# Mutational analysis of a minibinder against a DUF721 domain-containing protein

Target, a DUF721 domain-containing protein from Pseudomonadota: MKHISDVITKDLGLNRENSSLLDQKTKILKHLKDCLKDKPYKIENAYLKENTLYIENKSAEETESLRYDEREILRILDKINIRPEKIKFRTVIEN

Starting binder, 91 residues: HVNASIKRIRRTVKNLKKLMKRLVAEPGYDKKEVLETSLLLVALLFENVISAVEKGAKAGGDLAGAKRSAQRVFREASALKKEIREAAAAL

Predicted complex (target, then binder):
């Protein structure tokens, strides 16, 4: 199986910063989705900004459930060496 | 520098659209994975445009020109995002 992020990075000639961020973003989101697949919520986006991890979701109800799982989320991210100082859970309305 | 950064981001959006269409047609690639990774890169490019505009605002340069360029990129990236989501829904 080919690593799609590597193919895209190489073909588009992404700079080192964007290549690293795409890899990180892909790794974080896939890992969270895998580990939380049995939960009653679906993570739409996850990204790091200034040592704060933002986790975005479509529904205020699901965002509340996410907050209760903060310790589990931190433990999950620690396995891939992501250790944010803070997590912020946000509800985003698509389009 | 701000305008040049935004111009490079716009080119990357255009090239991503072409690459994505090629990869989803190729039998060796997982279509779902191509679309999901493309969507994540679109999100990153949105963040890059916002950062470029914020840097321009702090520097006090030609913000109106930068905003017009950013708006063009936002429209193009949003159209690509919609296309990716429609393609993913069709799977």
């Amino acid at each position: 199986m080919k690593h799609i992020s590597d193919v895209i990075t190489k073909d588009l000639g992404l700079n080192r910063e964007n290549s690293s961020l795409l890899d990180q973003k892909t790794k974080i989101l896939k890992h969270l989705k895998d580990c939380l697949k049995d939960k009653p919520y679906k993570i739409e986006n996850a990204y790091l900004k200034e040592n704060t991890l933002y986790i975005e979701n479509k529904s205020a109800e699901e965002t509340e459930s996410l907050r209760y799982d903060e310790r589990e989320i931190l433990r999950i991210l620690d396995k891939i060496n992501i250790r944010p100082e803070k997590i912020k859970f946000r509800t985003v309305i698509e389009n | 520098h701000v305008n040049a950064s935004i111009k490079r981001i716009r080119r990357t959006v255009k090239n991503l659209k072409k690459l994505m269409k090629r990869l989803v047609a190729e039998p060796g690639y997982d279509k779902k994975e191509v679309l999901e990774t493309s969507l994540l890169l679109v999100a990153l490019l949105f963040e890059n445009v916002i950062s470029a505009v914020e840097k321009g605002a702090k520097a006090g340069g030609d913000l109106a020109g930068a905003k017009r360029s950013a708006q063009r990129v936002f429209r193009e990236a949003s159209a690509l995002k919609k296309e990716i989501r429609e393609a993913a829904a069709a799977l």

The site had a hydrophobic centre, formed by target I4, I8, L12, L14, L21 and L22, and a polar border that included target D11, K25, E44, K49 and E94. Binder helices 1 and 2 covered the hydrophobic surface, while helices 2 and 3 reached along the border. All structures and binding effects here were computed, so experiments might show something different.

Each mutant was made from, and compared with, the best design so far, called the template. Mutations always refer to the binder.

(1) E47→L replaced a helix 2 glutamate that formed a salt bridge with target K25. With this mutation in place, the binder was predicted to fall far short of the template. No reliable binding pose emerged. Leucine cannot pair with a lysine's charge, so the lost salt bridge was the likely cause.

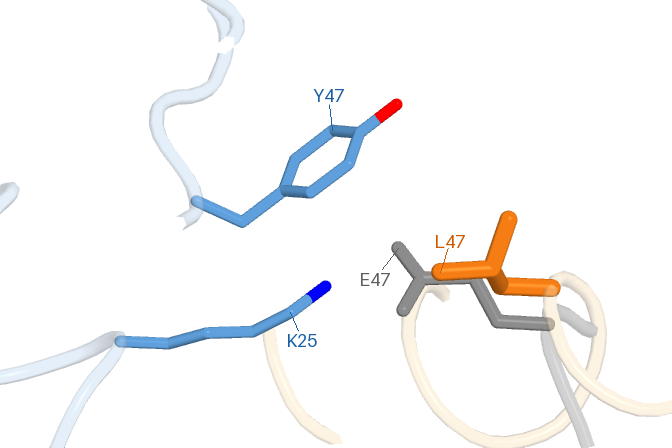
E47→L beside target K25 and Y47, with the old side chain gray, the new one orange and target residues blue. These views use one predicted model apiece and draw its polar contacts as dashes; the text counts only contacts that most of the models share.

(2) R85→P removed a helix 3 arginine that lay against target E94 and paired with its charge. In the modelled complex, this mutant bound about as favorably as the template, which was retained. P85 made no lasting contact, but binder L16 gained packing against target I8, and binder E36 a salt bridge to target K33. The arginine's bridge appeared dispensable.

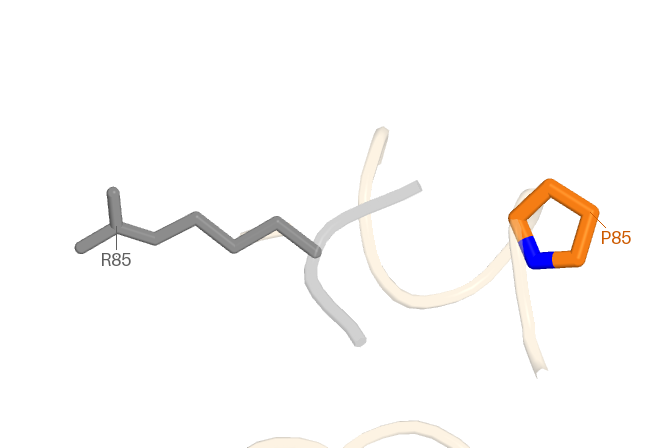
R85→P, with the old binder laid onto the new pose.

(3) L41→Y, L44→G and E47→H altered helix 2, where L41 had contacted target L14 and L22, L44 target N18, L21 and L22, and E47 target K25. When these mutations were made, predicted binding went down sharply. The binder could not be placed with confidence. Crowding by tyrosine, a cavity at glycine and the missing negative charge could each have contributed.

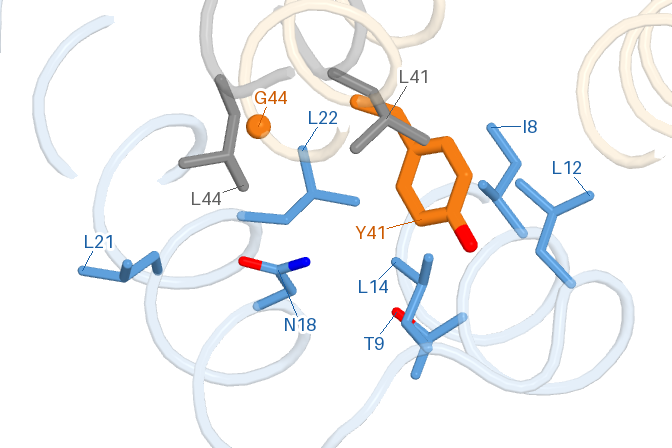
L41→Y and L44→G laid onto the earlier pose, near target L14, N18, L21 and L22.

(4) R22→H, V34→Y and S38→V changed residues that had, respectively, paired with target D11, rested on target I4 and grazed target I8. Once they were introduced, the computed verdict was severe impairment. The complex had no dependable arrangement. Tyrosine may have been too large beside target I4, although its effect was not isolated.

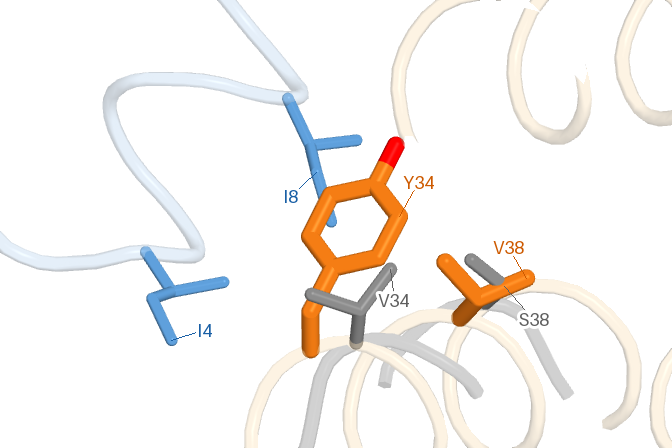
V34→Y and S38→V beside target I4 and I8.

(5) S51→D placed a negative charge on helix 2, where serine had made no persistent target contact. Set against the template, this mutant was predicted to bind better, and it became the new template. D51 also lacked a stable contact, but binder N48 gained a hydrogen bond to target K49, and binder E54 a salt bridge to target R90. Binder L23 shifted from target V7 to I8, while binder Y29 and T37 lost packing against target I4 and S5, respectively. Longer-range attraction between the aspartate and target K49 may have encouraged this adjustment.

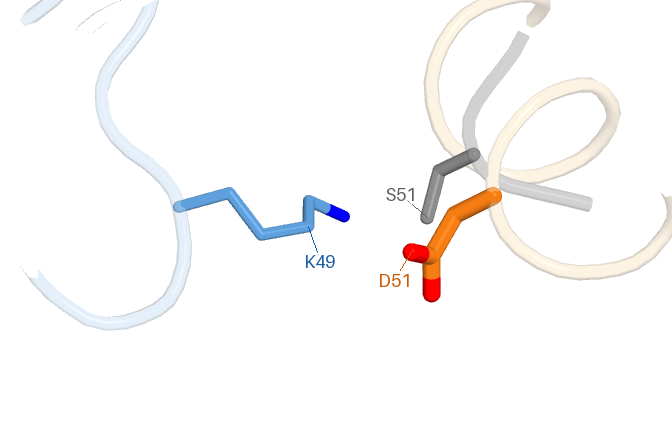
S51→D near target K49, with the old binder laid onto the new pose.

(6) K55→Q neutralized a helix 2 lysine that paired with target E50. With glutamine in place, the binder roughly matched the template in predicted binding, and the mutation was not kept. Q55 held no contact, and target K49 exchanged its hydrogen bond to binder N48 for a salt bridge to binder D51. The new ion pair may have offset the lost one.

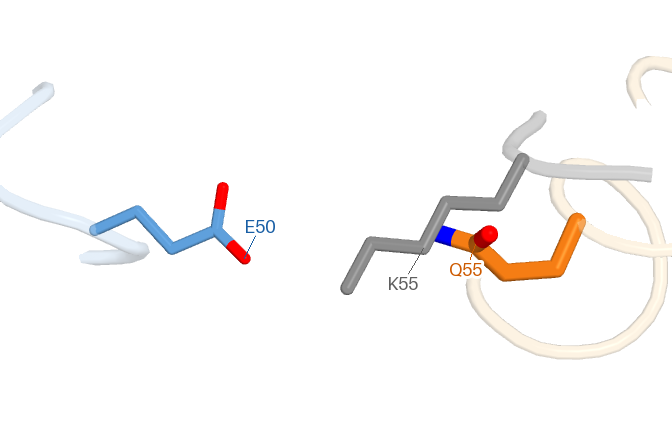
K55→Q beside target E50.

(7) L23→I, L44→F and F74→L reshaped hydrophobic residues on all three helices. L23 had touched target I8, L44 target N18, L21 and L22, and F74 target V92. In the model, this mutant bound far less favorably than the template. Its position on the target was uncertain. Since all the replacements were nonpolar, shape probably mattered as well as hydrophobicity.

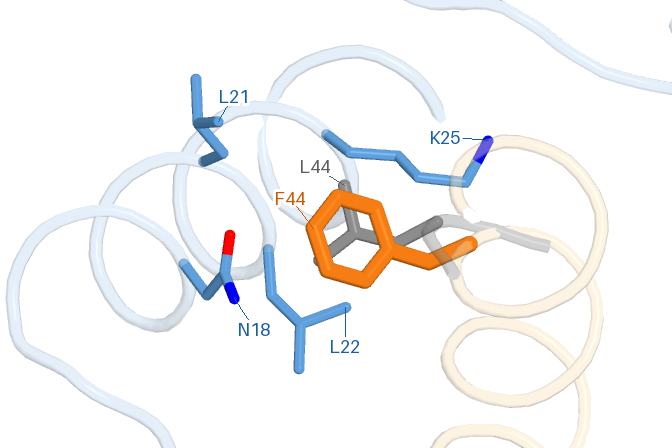
L44→F among target N18, L21, L22 and K25.

(8) R75→A shortened a helix 3 residue that only brushed target N95. When this mutation was made, predicted binding stayed about level, and the template was unchanged. A75 made no regular contact, and the other contacts persisted, suggesting that the arginine had contributed little.

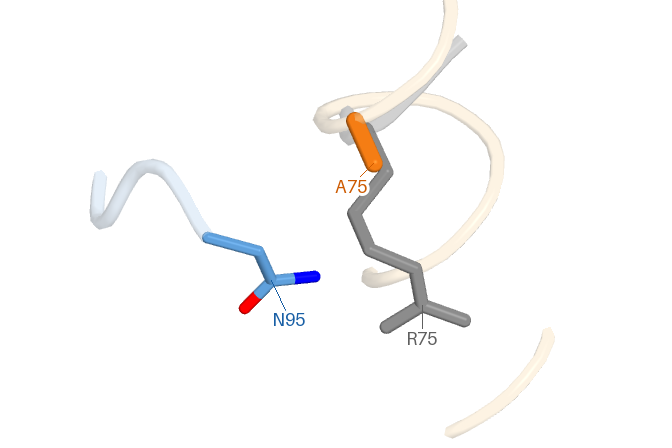
R75→A near target N95.

(9) N15→Y, L41→K and R75→M were combined. N15 and R75 had lightly touched target L12 and N95, respectively, whereas L41 sat against target L14 and L22. With these introduced, the predicted verdict was a large loss of binding. No trustworthy pose was found. Burying a lysine's charge among target leucines was a plausible cause, though the other mutations could not be excluded.

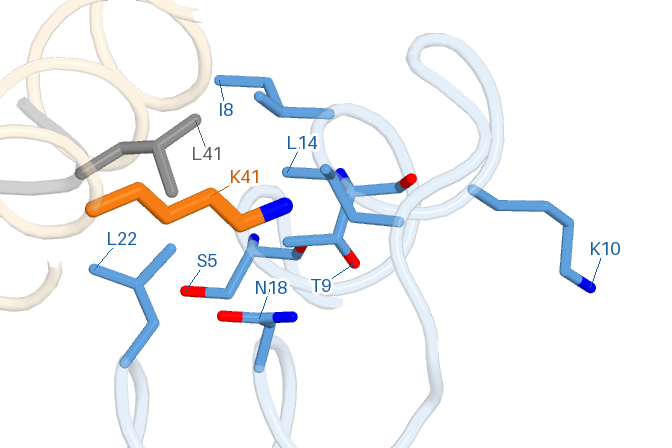
L41→K laid onto the earlier pose, near target I8, L14, N18 and L22.

(10) L19→Y, E47→I and E54→D changed both packing and charge pairing. L19 had covered target I8, D11 and L12, and E54 had paired with target R90. E47 had bridged to target K25, hydrogen-bonded to target N45 and leaned on target Y47. The mutant's computed binding was judged far worse than the template's. It had no well-defined pose. As in mutant 1, position 47 had lost its carboxylate, which might alone have sufficed.

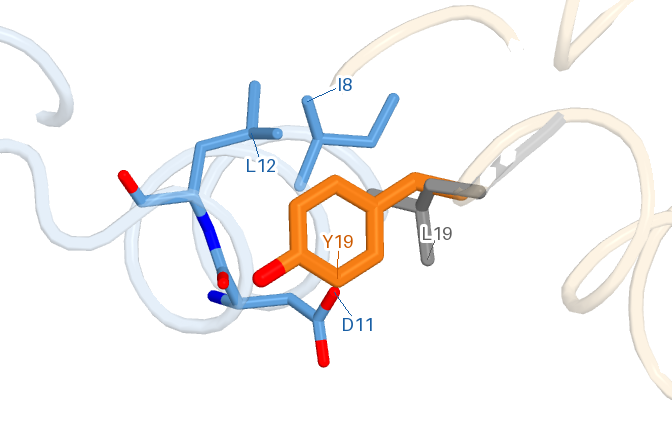
L19→Y laid onto the earlier pose, beside target I8, D11 and L12.

(11) R22→Y, L40→K and L44→I replaced the partner of target D11, a leucine against target K25 and T26, and the leucine against target N18, L21 and L22. With these in place, the binder was predicted to underperform the template by a wide margin. Y22 made no sustained contact, K40 lay against target K25 and hydrogen-bonded to its backbone, and I44 added target K25 to the leucine's contacts. Binder E47 lost its bridge to target K25, and binder L41 its packing against target L22. These indirect losses may have outweighed the gains.

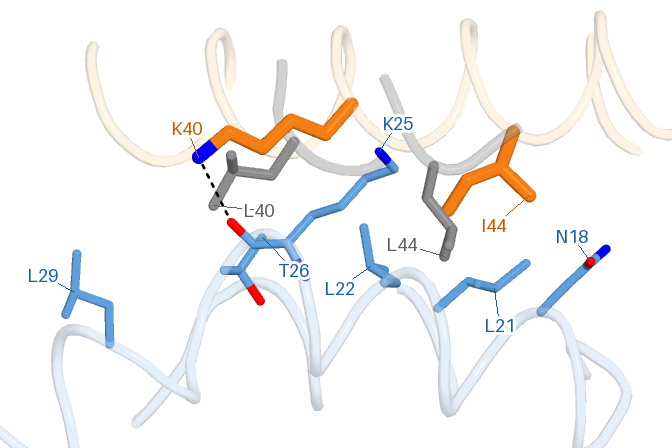
L44→I and L40→K with target N18, L21, L22, K25, T26 and L29.

(12) L19→Y, E33→M and L44→Q altered the leucine covering target I8, D11 and L12, a glutamate skimming target I4, and the leucine meeting target N18, L21 and L22. As modelled, this mutant bound much less favorably than the template. No convincing complex formed. A bulky ring at position 19 or a polar amide at 44 could have spoiled the hydrophobic fit.

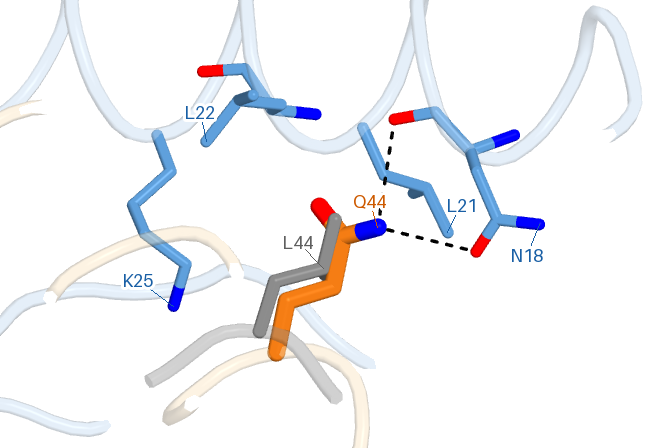
L44→Q among target N18, L21, L22 and K25.

(13) D51→Y exchanged the aspartate, which had no stable target partner, for an aromatic residue. When this mutation was made, predicted binding went down. Y51 found no partner either, and the contact changes of mutant 5 were reversed, removing the links to target K49 and R90. Aspartate had now surpassed both serine and tyrosine, which suggested a role for its charge.

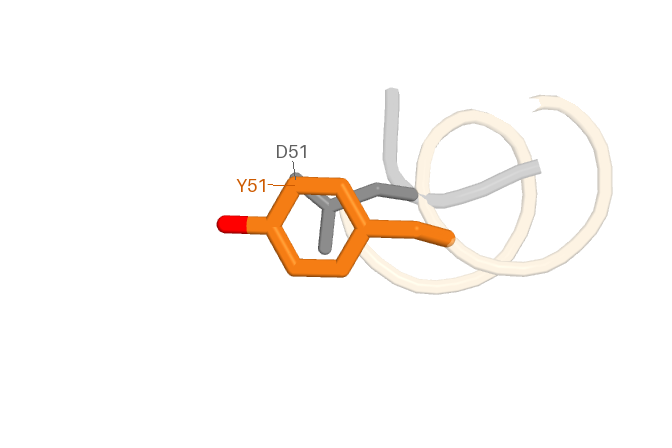
D51→Y, with the old binder laid onto the new pose.

(14) N15→F, T37→E and L44→Q came together. N15 had grazed target L12, T37 had nestled among target I4, I8 and L22, and L44 had met target N18, L21 and L22. On their introduction, the computed verdict was strong impairment. The binding geometry was unresolved. Glutamate and glutamine were probably costly to strip of water against this largely nonpolar surface.

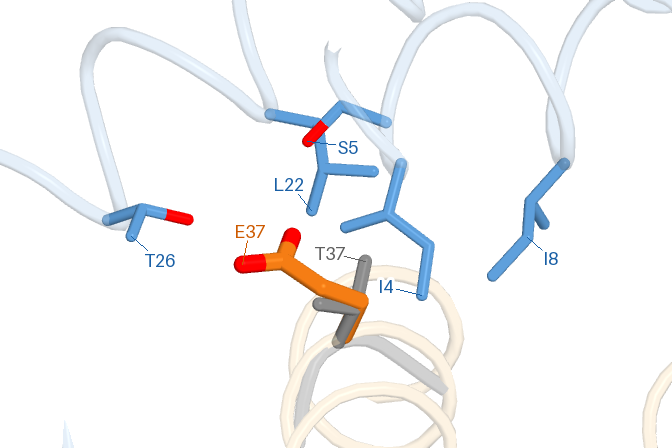
T37→E laid onto the earlier pose, near target I4, S5, I8, L22 and T26.

(15) Y29→R, L40→P and F74→Y changed a loop residue in slight contact with target V7, the leucine against target K25 and T26, and the ring against target V92. Compared with the template, the mutant was predicted to bind far worse. Without a reliable pose, contacts could not show which mutation was responsible.

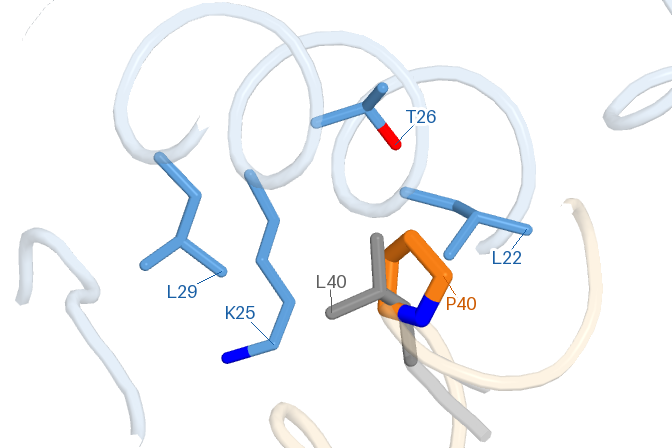
L40→P laid onto the earlier pose, near target L22, K25, T26 and L29.

(16) R22→M, L40→P and A77→K replaced the partner of target D11, the leucine against target K25 and T26, and a helix 3 alanine with no consistent contact. With these in place, the binder was predicted to outperform the template, and all three were carried forward. M22 had no steady partner, P40 fitted against target K25, T26 and L29, and K77 just reached target E56. Binder Y29 gained packing against target M1 and I4 and a hydrogen bond to the backbone of target K2, while links to target K49, E50 and R90 were lost. Proline usually strains a helix, but its compact ring may have suited this spot. No mutation could be credited alone, although proline by itself now seemed unlikely to explain mutant 15.

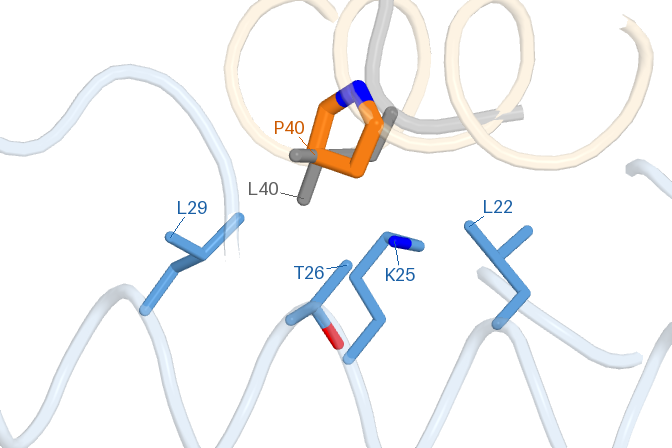
L40→P beside target L22, K25, T26 and L29.

(17) P40→L, L41→V and A43→H clustered on helix 2. P40 had contacted target K25, T26 and L29, L41 target L14 and L22, and A43, marginally, target N45. In the computed complex, this mutant bound far less favorably than the template. It settled into no clear pose. Altered packing at positions 40 and 41, or the bulk of histidine, could have been responsible.

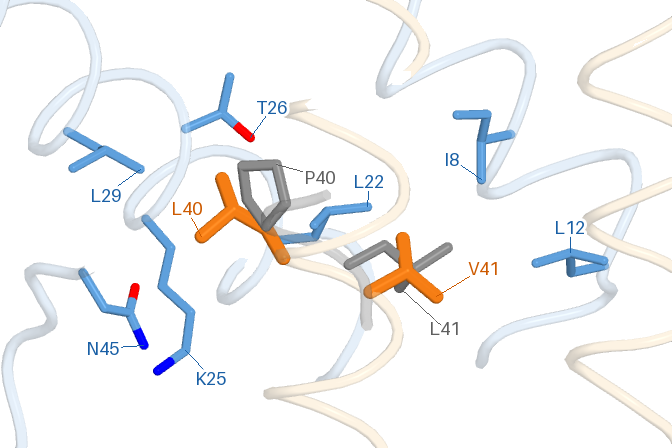
P40→L and L41→V near target I8, L12, L22, K25, T26 and L29.

(18) L41→V alone shortened the side chain that met target L14 and L22. When this mutation was made, predicted binding dropped steeply. Again the binder could not be reliably positioned. Valine is shorter than leucine and less suited to a helix, and it probably failed to fill the same space. This mutation could by itself have accounted for mutant 17.

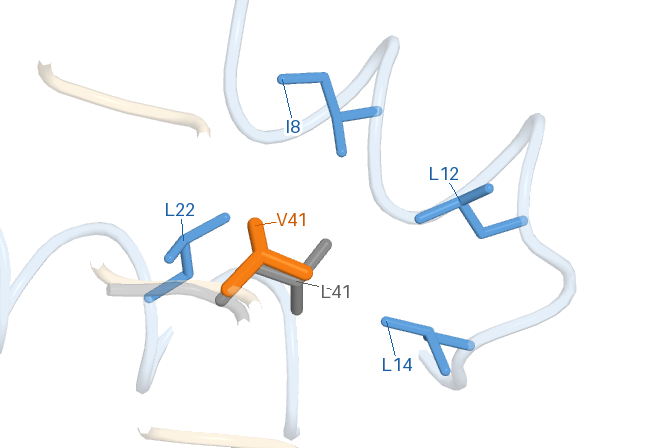
L41→V among target I8, L12, L14 and L22.

(19) A43→S, R75→T and K81→R changed residues at the fringes of target N45 and N95, respectively, and a helix 3 lysine paired with target E44 and E94. Once they were introduced, the predicted verdict was improvement, and this mutant became the template. S43 still only brushed target N45, and T75 made no lasting contact. R81 kept the salt bridges, added a hydrogen bond to the backbone of target E44 and lay against target E94. Binder E54 and R85 gained bridges to target K49 and E94, respectively. Arginine's broad guanidinium group offered a plausible explanation, but K81→R was not tested alone.

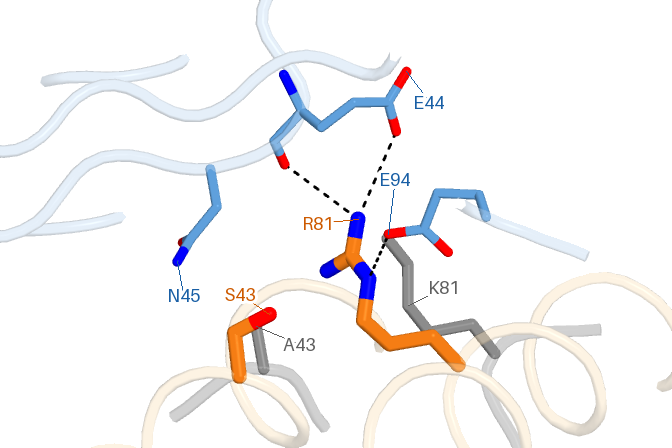
K81→R and A43→S with target E44, N45 and E94.

Mutant 19 was the best design, and its predicted binding was far better than that of the starting binder. It carried R22→M, L40→P, A43→S, S51→D, R75→T, A77→K and K81→R, and its interface was modelled with confidence.

Final binder: HVNASIKRIRRTVKNLKKLMKMLVAEPGYDKKEVLETSLPLVSLLFENVIDAVEKGAKAGGDLAGAKRSAQRVFTEKSALRKEIREAAAAL

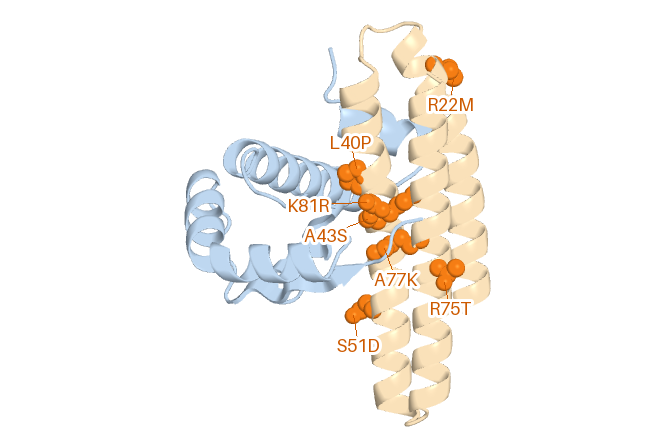
The final complex, with the target pale blue, the binder pale orange and side chains that differ from the start shown as orange spheres.

The predictions favored a closely fitted, largely nonpolar centre: binder L19 and L23 against target I8, binder T37 among target I4, I8 and L22, and binder L41 and L44 across target L14, L21 and L22. The evidence was clearest for leucine at position 41, where even valine was very damaging. Proline at binder position 40 was accommodated in one combination.

At the border, the predictions favored complementary charges. Binder E47 was needed opposite target K25, and aspartate was preferred at binder position 51, near target K49. In the final model, binder D51 and E54 both paired with that lysine, binder K77 with target E56, and binder R81 with target E44 and E94. Binder positions 55, 75 and 85 tolerated the single substitutions tried. The changes to avoid were removing the carboxylate at binder position 47, shortening L41 and, on the less direct evidence of combined mutations, placing aromatic, charged or strongly polar side chains at binder positions 19, 37, 41 and 44.